User: The target is the ATPase subunit of an ABC-type multidrug transport system from Arthrobacter.

Target sequence: MPASTSFEASIEIDSVTAGYRQGTPVLDGLSLSMNEPGLYRVAGSNGSGKSTLLELISGFLQPWAGSVRLCGIDASSPDARHVRSVCRTTPALYPSMTVHDHLALAARSRQVGPEAGLARLAKYGLKDWVEQPVSMLSTGNIRKLWLLMCTVADTPVVAIDEPFNGMDVRGIEALIDELGDWAQHKVVVLISHTIPEQLTVRHSFVFKEEGAIA

Starting minibinder: MVDKVIKLVRKRAEEKMKKATEEEIEVLIEQARIALEYFEEKNPGKNESIAEYLKVLIPVAIIFILKDPPVFRELSEQFLEALKELYKEYS

Backbone model:
């Protein structure tokens, strides 16, 4: 990241049509804006477009029409990677690599220092597992590692899909604390059925059938 | 050896990813280089073959291309396929 560049945290979705099979849009002409730091909840039934919104923010899915901009940068541009952290629901970890290897590679991939994520391991109760291969981890510890990897970089946009499922009390408490801190200066999108009462939500978007928002 | 493997990967990606911009290919190449350099640091003194370096790249590329893609899905998948083709050729 150029040191002279300043990014105001924002997500702008402008008249987006997107889907996976031509002629069958999941989102059809969607517009929404998140222009202030805060925690934004996204809710809705399965198949309503929540995951498609996440994939647009991640840049993995290009819209057929319209635009998605993160901090003024088109999400489809490689440059947008520098301003976003995206944590999808399903972990993608390699069983024979250690916890340390996953975090080290994630930090290097995002060009952050080797200490990124290590202090957070202790907060999430993973300190004793650092040198263990992922194959030795419980499902809950896998979810914690995944979250730490996906959010290892300090970015103005953070989007997280169902992070509380399968997490133990210590992980939930650590994540609540981090979400509260992030919301003070980041746009944080949280796809979740439930929101812990300790968190203040700036706005909730409820996806309806056909990708419409109420 | 990292440089040699990266040169092979870049050439194959350029051949396979005809719709990708030069920038899109380079961001994927950067991720591959980071992975190879990390594993070289963890295994000092080993003289691995080209095939062994490519073998390391495939699982790492799967994780990071799918987790934190620098480019959209079609290009990410084409890059992964280029790595698999090279591995098959050198193994």
């Amino acid at each position: 990241m150029p040191a002279s560049t300043s990014f105001e945290a924002s997500i702008e979705i402008d008249s987006v049509t997107a889907g996976y099979r031509q002629g069958t849009p999941v989102l059809d002409g969607l517009s929404l804006s998140m222009n202030e730091p805060g925690l934004y909840r996204v809710a809705g039934s399965n198949g309503s477009g929540k995951s498609t919104l996440l994939e647009l923010i991640s840049g993995f899915l290009q819209p057929w029409a319209g635009s998605v901009r993160l901090c003024g940068i088109d999400a489809s541009s490689p440059d947008a990677r520098h301003v976003r952290s995206v944590c999808r629901t399903t972990p993608a970890l390699y069983p024979s690599m250690t916890v340390h290897d996953h975090l080290a590679l994630a930090a290097r991939s995002r060009q952050v220092g080797p200490e990124a994520g290590l202090a957070r391991l202790a907060k999430y109760g993973l300190k004793d597992w650092v040198e263990q291969p992922v194959s030795m981890l419980s499902t809950g510890n896998i979810r914690k590692l995944w979250l730490l990897m996906c959010t290892v970089a300090d970015t103005p946009v953070v989007a997280i899909d169902e992070p509380f499922n399968g997490m133990d009390v210590r992980g939930i408490e650590a994540l609540i604390d981090e979400l509260g801190d992030w919301a003070q200066h980041k746009v944080v999108v949280l796809i979740s059925h439930t929101i812990p009462e300790q968190l203040t939500v700036r706005h909730s978007f409820v996806f309806k059938e056909e990708g419409a928002i109420a | 050896m990292v440089d040699k493997v990266i040169k092979l990967v870049r050439k194959r990606a350029e051949e396979k990813m005809k719709k990708a911009t030069e920038e899109e290919i380079e961001v994927l190449i950067e991720q591959a280089r980071i992975a190879l350099e990390y594993f070289e640091e963890k295994n000092p003194g080993k003289n691995e073959s080209i095939a062994e370096y490519l073998k390391v790249l495939i699982p790492v590329a799967i994780i990071f291309i799918l987790k934190d893609p620098p480019v959209f899905r079609e290009l990410s998948e084409q890059f992964l396929e280029a790595l698999k083709e090279l591995y098959k050729e050198y193994s």

Advisor: However plausible they look, the structures and binding effects that follow are predictions, not measurements.

User: Where does p.Lys42Asn/p.Phe64Thr land relative to the starting design, our baseline?

Advisor: Far below it, as predicted. In the baseline, binder Phe64 rests against target Leu105, Ala106 and Met149, while Lys42 only grazes target Asp101. The new design has no reliable pose. A small, polar threonine may cover that greasy patch poorly, but either swap could be responsible.

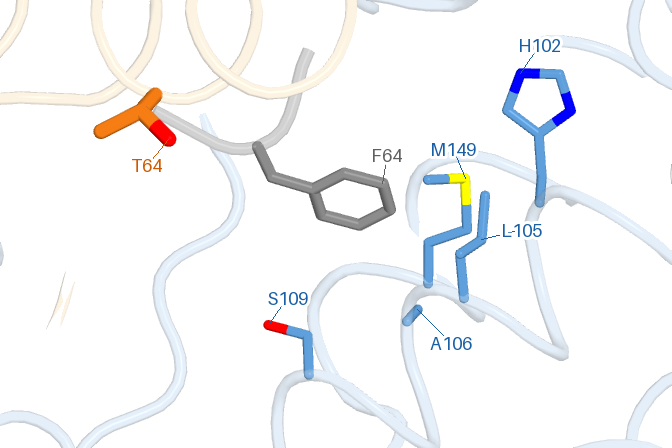
The p.Phe64Thr swap overlaid on the earlier pose near target Leu105, Ala106 and Met149, with the old side chain gray, the new one orange and target residues blue. Here and below, any dashes link polar atoms that lie close in one sampled model; only those that persist from model to model count as bonds in the text.

User: Does p.Leu66Gly improve the fit to the target?

Advisor: No, predicted binding worsens sharply. Binder Leu66 brushes target Phe60 and Arg88, whereas glycine keeps no stable contact. The binder shifts, and its second helix loses some packing against target Pro78 and Ser109. Since leucine touches so little, flexible glycine may do its harm by loosening the third helix, where it sits.

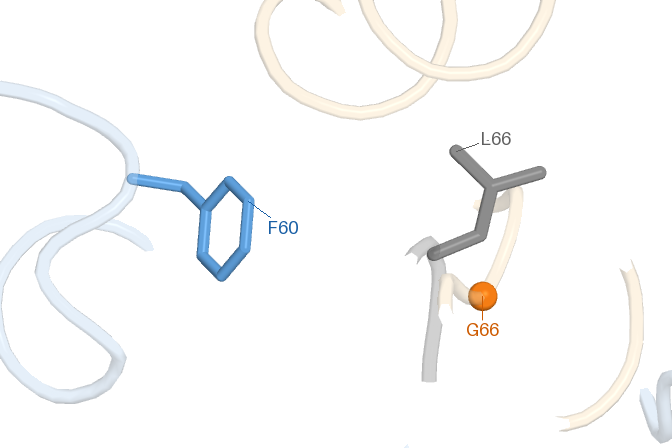
The p.Leu66Gly swap beside target Phe60.

User: Might p.Ala35Lys be expected to bind more poorly?

Advisor: Yes, much poorer binding is expected. Binder Ala35, in the second helix, lightly touches target Leu105, and with lysine no dependable pose emerges. A long, charged side chain probably cannot fit this close to the target's helix.

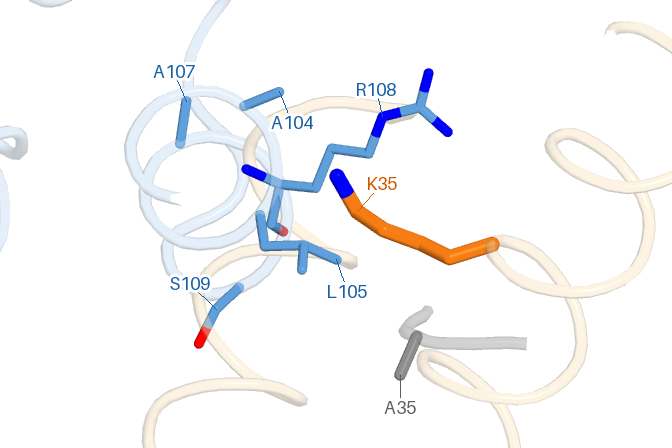
The p.Ala35Lys swap overlaid on the earlier pose near target Ala104, Leu105 and Arg108.

User: Gain, loss or no change from p.Phe39Leu/p.Lys42Tyr?

Advisor: A large predicted loss. Binder Phe39 lies against target Met97 and Leu105, and Lys42 sits near target Asp101. Shrinking the first and uncharging the second could both matter, but the pose is too uncertain to show how.

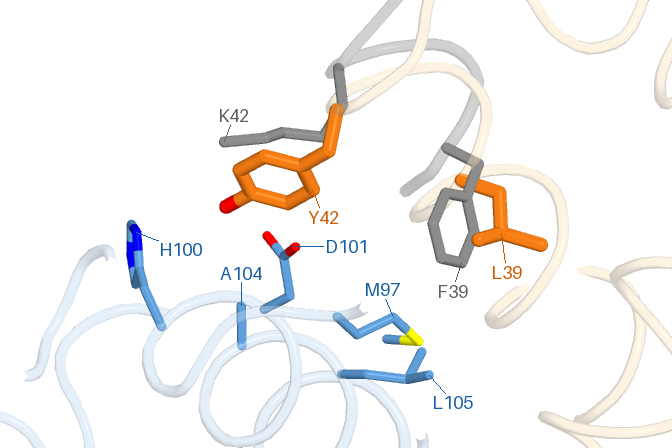
The p.Phe39Leu/p.Lys42Tyr swaps near target Met97, Asp101 and Leu105.

User: Should I expect p.Pro59Tyr/p.Val60Ile/p.Pro69Thr/p.Arg73Trp to leave binding intact, or change it?

Advisor: Expect a change, much for the worse. Binder Tyr59 keeps proline's contact with target Tyr94, but Ile60 meets target Leu105 more loosely than valine does. Binder Thr69 and Trp73 only skim target Phe60, which their predecessors both press against, and position 73 loses its backbone hydrogen bond there. Binder Asp68 also loses its salt bridge to target Arg110. No single swap can be blamed.

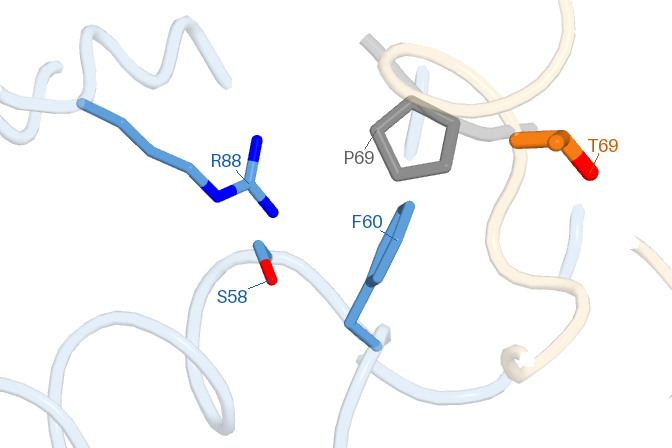
The p.Pro69Thr swap near target Ser58, Phe60 and Arg88.

User: Where does p.Ile34Leu/p.Phe72Thr land relative to the baseline?

Advisor: Above it in the predictions, so it becomes the baseline. Binder Leu34 keeps isoleucine's contact with target Arg108 but not Ser109. In the binder's loop, Thr72 trades phenylalanine's packing on target Gln62 for glancing contacts with target Gly59, Phe60 and Gln62. These lighter contacts don't explain the gain.

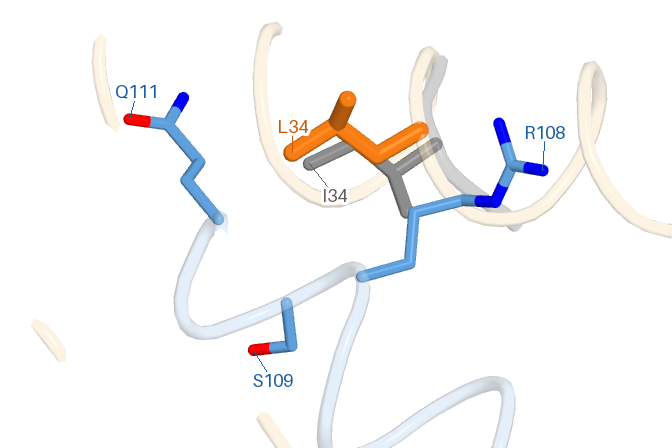
The p.Ile34Leu swap near target Arg108, Ser109 and Gln111.

User: Does p.Tyr38Ile/p.Glu41Leu improve complementarity?

Advisor: No, modelled binding is far worse. Binder Tyr38 hydrogen-bonds to target Asp101 and lies across target Ala104, Leu105 and Arg108; isoleucine reaches only the last two. Leu41 cannot make glutamate's salt bridge to target Arg108, although binder Glu37 picks one up. Binder Gln31 also loses its hydrogen bonds to target Ser109. This stretch seems to need polar partners as well as packing.

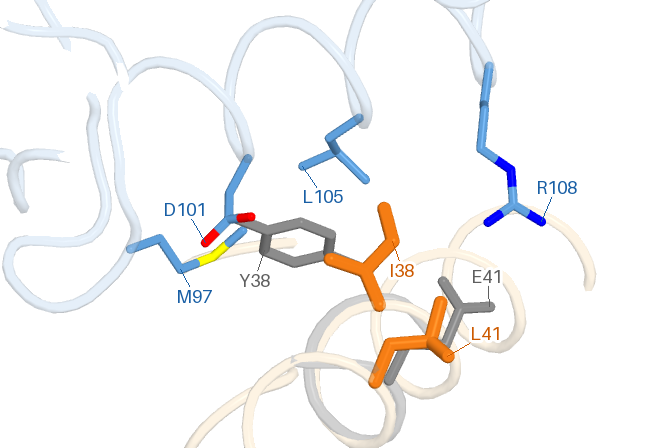
The p.Tyr38Ile/p.Glu41Leu swaps, with the old binder overlaid on the new pose, near target Asp101, Leu105 and Arg108.

User: Might p.Asp68Trp/p.Arg73Ile bind more poorly?

Advisor: Yes, far more poorly, by prediction. Binder Asp68 forms salt bridges with target Arg81 and Arg110, plus a backbone hydrogen bond to Arg81. Tryptophan gives these up to lean on target Ala106, Met149 and Cys150. Ile73 preserves arginine's contacts with target Phe60, so the missing negative charge is the likelier cause.

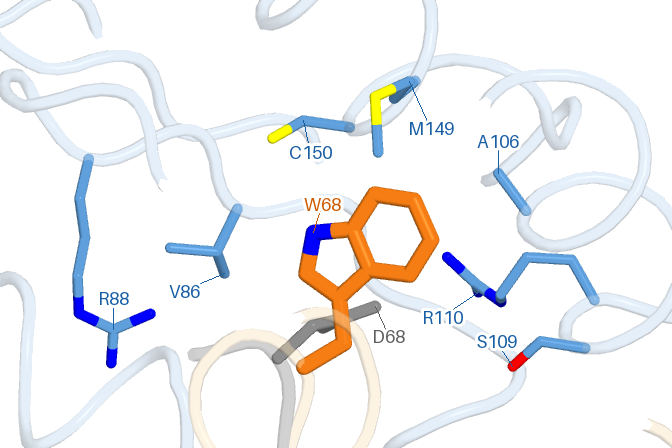
The p.Asp68Trp swap near target Ala106, Arg110, Met149 and Cys150.

User: Gain, loss or no change from p.Phe64Tyr/p.Leu66Phe?

Advisor: No real change is predicted, and the baseline stays. Binder Tyr64 leaves target Leu105, Ala106 and Met149 for Ser109. Phe66, unlike the loosely placed leucine, nestles against target Ala92, and it takes over the backbone hydrogen bond to target Arg88 from binder Lys67. Gains and losses may cancel.

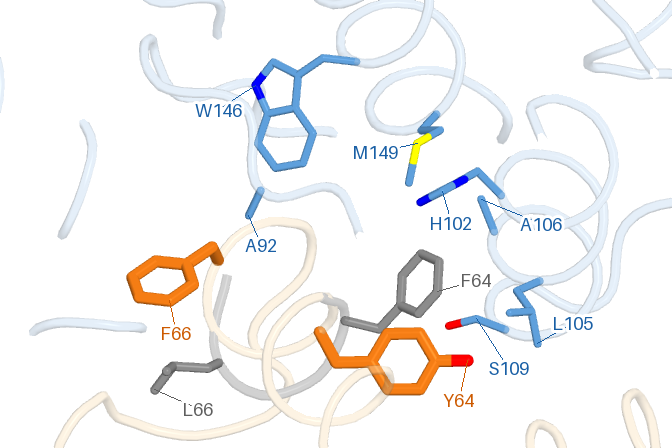
The p.Phe64Tyr/p.Leu66Phe swaps near target Ala92, Leu105, Ser109 and Met149.

User: Should I expect p.Phe39Pro/p.Ile63Val/p.Phe64Tyr/p.Lys67Gln to leave binding intact?

Advisor: No, expect it to become much worse. Binder Pro39 loses phenylalanine's contact with target Leu105, and Val63 keeps target Leu93 but drops Tyr94. Tyr64 again turns toward target Ser109, while Gln67 keeps target Trp146 but loses the backbone bond to Arg88. Proline may distort the second helix, since binder Tyr38 loses its hydrogen bond to target Asp101, but that swap isn't isolated.

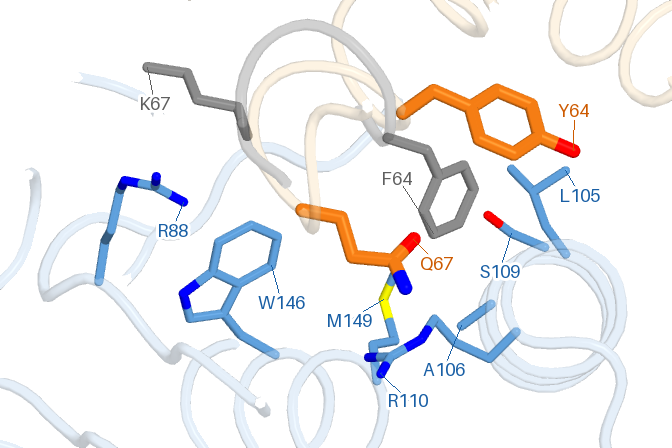
The p.Phe64Tyr/p.Lys67Gln swaps near target Arg88, Leu105, Ser109 and Trp146.

User: Where does p.Gln31Arg/p.Leu34Arg land?

Advisor: Far below the baseline, as computed. Binder Gln31 hydrogen-bonds to both the backbone and side chain of target Ser109; arginine instead ends up near the like-charged target Arg81. Binder Arg34 adds hydrogen bonds to target Ser109 and Gln111, but binder Asp68 loses its bonds to target Arg81. Extra positive charge probably suits this arginine-rich surface badly.

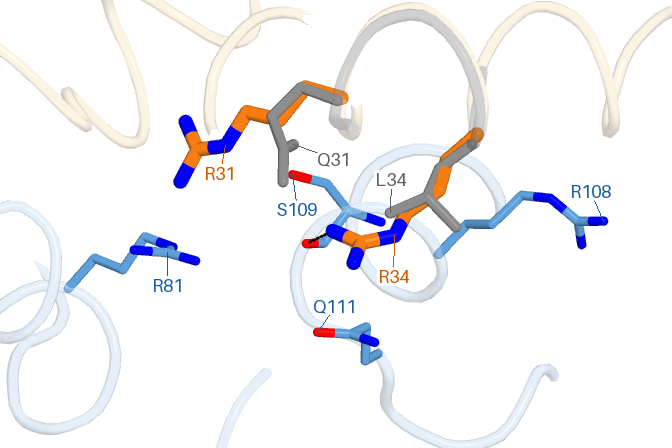
The p.Gln31Arg/p.Leu34Arg swaps near target Arg81, Arg108, Ser109 and Gln111.

User: Does p.Gln31Trp/p.Glu37Tyr improve the fit?

Advisor: No, predicted binding falls steeply. Binder Trp31 still touches target Ser109, but without glutamine's hydrogen bonds. Tyr37, like glutamate, merely grazes target Arg108, and binder Asp68 loses its backbone bond to target Arg81. Both replacements of Gln31 suggest that its compact amide suits this spot, though neither comes alone.

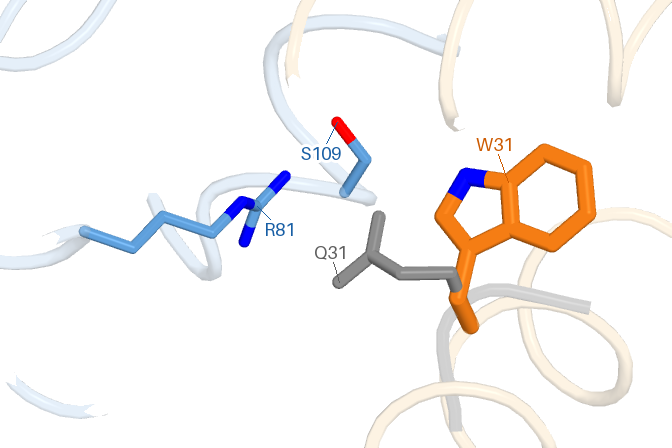
The p.Gln31Trp swap near target Arg81 and Ser109.

User: Might p.Leu66Glu be expected to bind more poorly?

Advisor: No, it is predicted to bind better and becomes the baseline. Where leucine just brushes target Phe60, binder Glu66 packs against target Phe60 and Ala92 and holds target Arg88 by a salt bridge and a backbone hydrogen bond. The gain comes even though binder Phe64 loses its packing. The earlier Phe66 design has that backbone bond too and only draws level, so the charge pairing probably makes the difference.

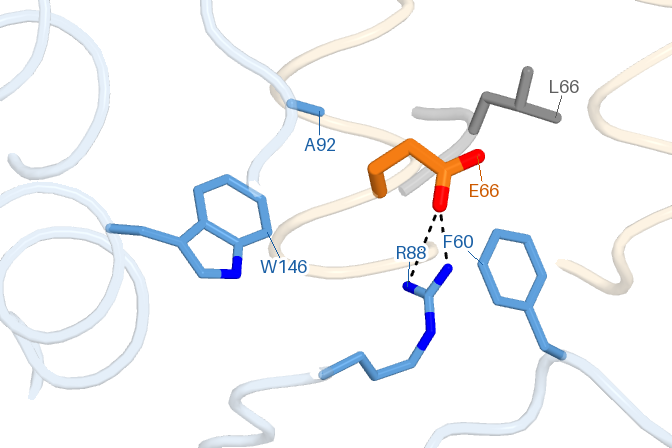
The p.Leu66Glu swap, with the old binder overlaid on the new pose, near target Phe60, Arg88, Ala92 and Trp146.

User: Gain, loss or no change from p.Ile62Thr/p.Lys67Met?

Advisor: Essentially no predicted change, so neither swap is kept. Binder Thr62 loses isoleucine's faint contact with target Ala92. Met67 covers target Ala106, Trp146, Met149 and Cys150 as lysine does, and meets target Arg110 without repulsion. A long carbon-rich side chain seems to count for more here than charge.

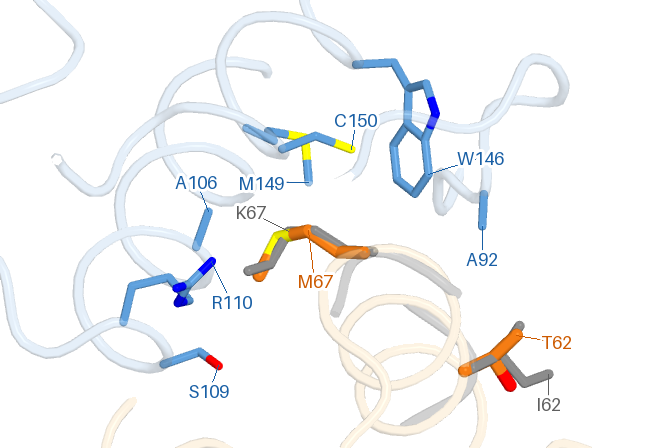
The p.Ile62Thr/p.Lys67Met swaps near target Ala92, Arg110, Trp146 and Met149.

User: Should I expect p.Ile65Glu to leave binding intact, or change it?

Advisor: Expect a change for the worse. Either side chain at binder position 65 touches target Phe60, but with glutamate, binder Gln31 loses its hold on target Ser109. Unlike its neighbour Glu66, this acid gains no salt bridge, and the aromatic ring likely prefers a nonpolar partner.

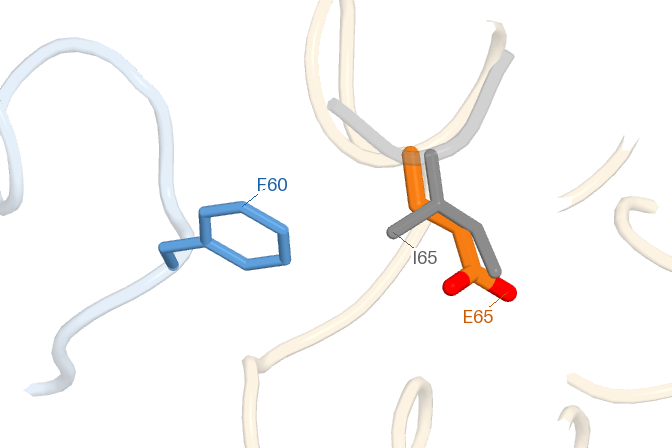
The p.Ile65Glu swap beside target Phe60.

User: Where does p.Ile63Thr/p.Asp68Asn land?

Advisor: The prediction puts it far below the baseline. Binder Thr63 exchanges isoleucine's packing on target Leu93 for a hydrogen bond to the backbone of target Ala92. Neutral Asn68 loses aspartate's salt bridges and only skims target Arg81, Arg84 and Arg110. That again points to the charge at 68, though the lost hydrophobic contact may contribute.

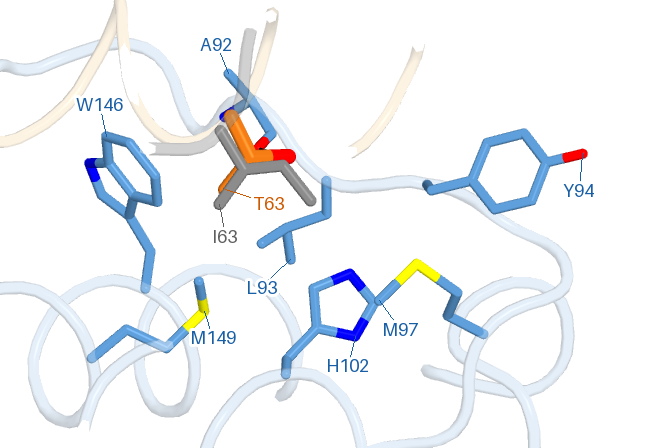
The p.Ile63Thr swap near target Ala92, Leu93 and Tyr94.

User: Does p.Ser49Thr/p.Val56Tyr improve complementarity?

Advisor: No, predicted binding is about the same, and the baseline stands. Binder loop position 49 has no lasting target contact either way. Tyr56 just reaches target Met97 and Leu105, which valine does not. Binder Val60 and Phe64 gain packing while Gln31 lets go of target Ser109, perhaps an even trade.

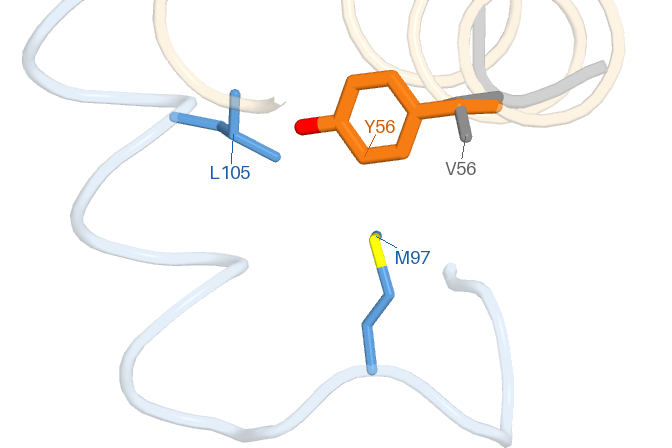
The p.Val56Tyr swap near target Met97 and Leu105.

User: Might p.Leu34Ile/p.Glu37Asp/p.Glu48Pro/p.Val56Tyr bind more poorly?

Advisor: No, better binding is expected, and all four swaps are kept. Binder position 34 returns to isoleucine, still against target Arg108, while Asp37 loses glutamate's light touch on that arginine. Position 48 stays clear of the target, and Tyr56 again grazes target Met97 and Leu105. Binder Phe64 gains packing on target Leu105 and Ser109, but Phe39 loses its own. The contacts give no clear explanation; proline might stiffen the loop, but no swap earns individual credit.

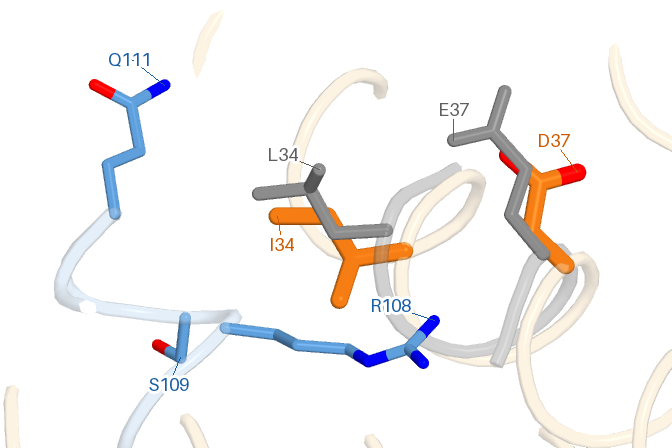
The p.Leu34Ile/p.Glu37Asp swaps near target Arg108, Ser109 and Gln111.

User: Which design is best overall?

Advisor: That last one, which is predicted to bind far better than the start and has a confidently modelled interface. Its net changes are p.Glu37Asp/p.Glu48Pro/p.Val56Tyr/p.Leu66Glu/p.Phe72Thr.

Final sequence: MVDKVIKLVRKRAEEKMKKATEEEIEVLIEQARIALDYFEEKNPGKNPSIAEYLKYLIPVAIIFIEKDPPVTRELSEQFLEALKELYKEYS

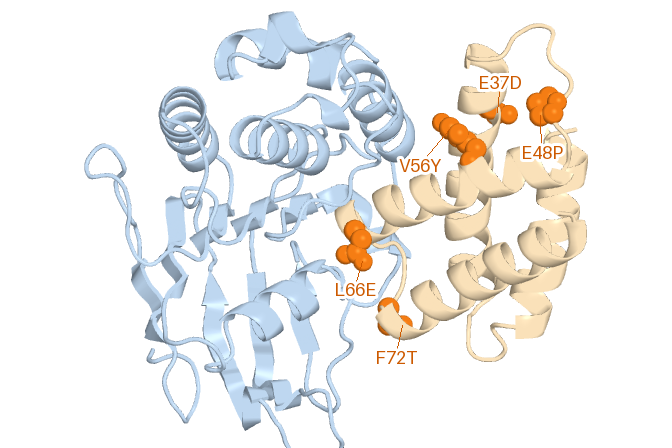
The final complex, with the target pale blue, the binder pale orange and side chains that differ from the start as orange spheres.

User: What does this target want from a binder?

Advisor: The predictions favor acids that meet its arginines: binder Glu66 with target Arg88, Asp68 with target Arg81 and Arg110, and Glu41 with target Arg108. They also favor hydrogen bonds from binder Gln31 to target Ser109 and from Tyr38 to target Asp101. Of these, only Glu66 is supported by a swap made alone.

Around those polar links, they favor nonpolar packing: binder Ile63 on target Leu93, an aromatic at 64 near target Leu105 and Ser109, Ile65 and Pro69 on target Phe60, and a long lysine or methionine at 67 against target Trp146 and Met149.

They disfavor lysine in place of the binder's small Ala35, glycine at 66 and an acid at 65. Less certainly, they argue against proline at 39, arginines at 31 and 34, and removing the charge at 68.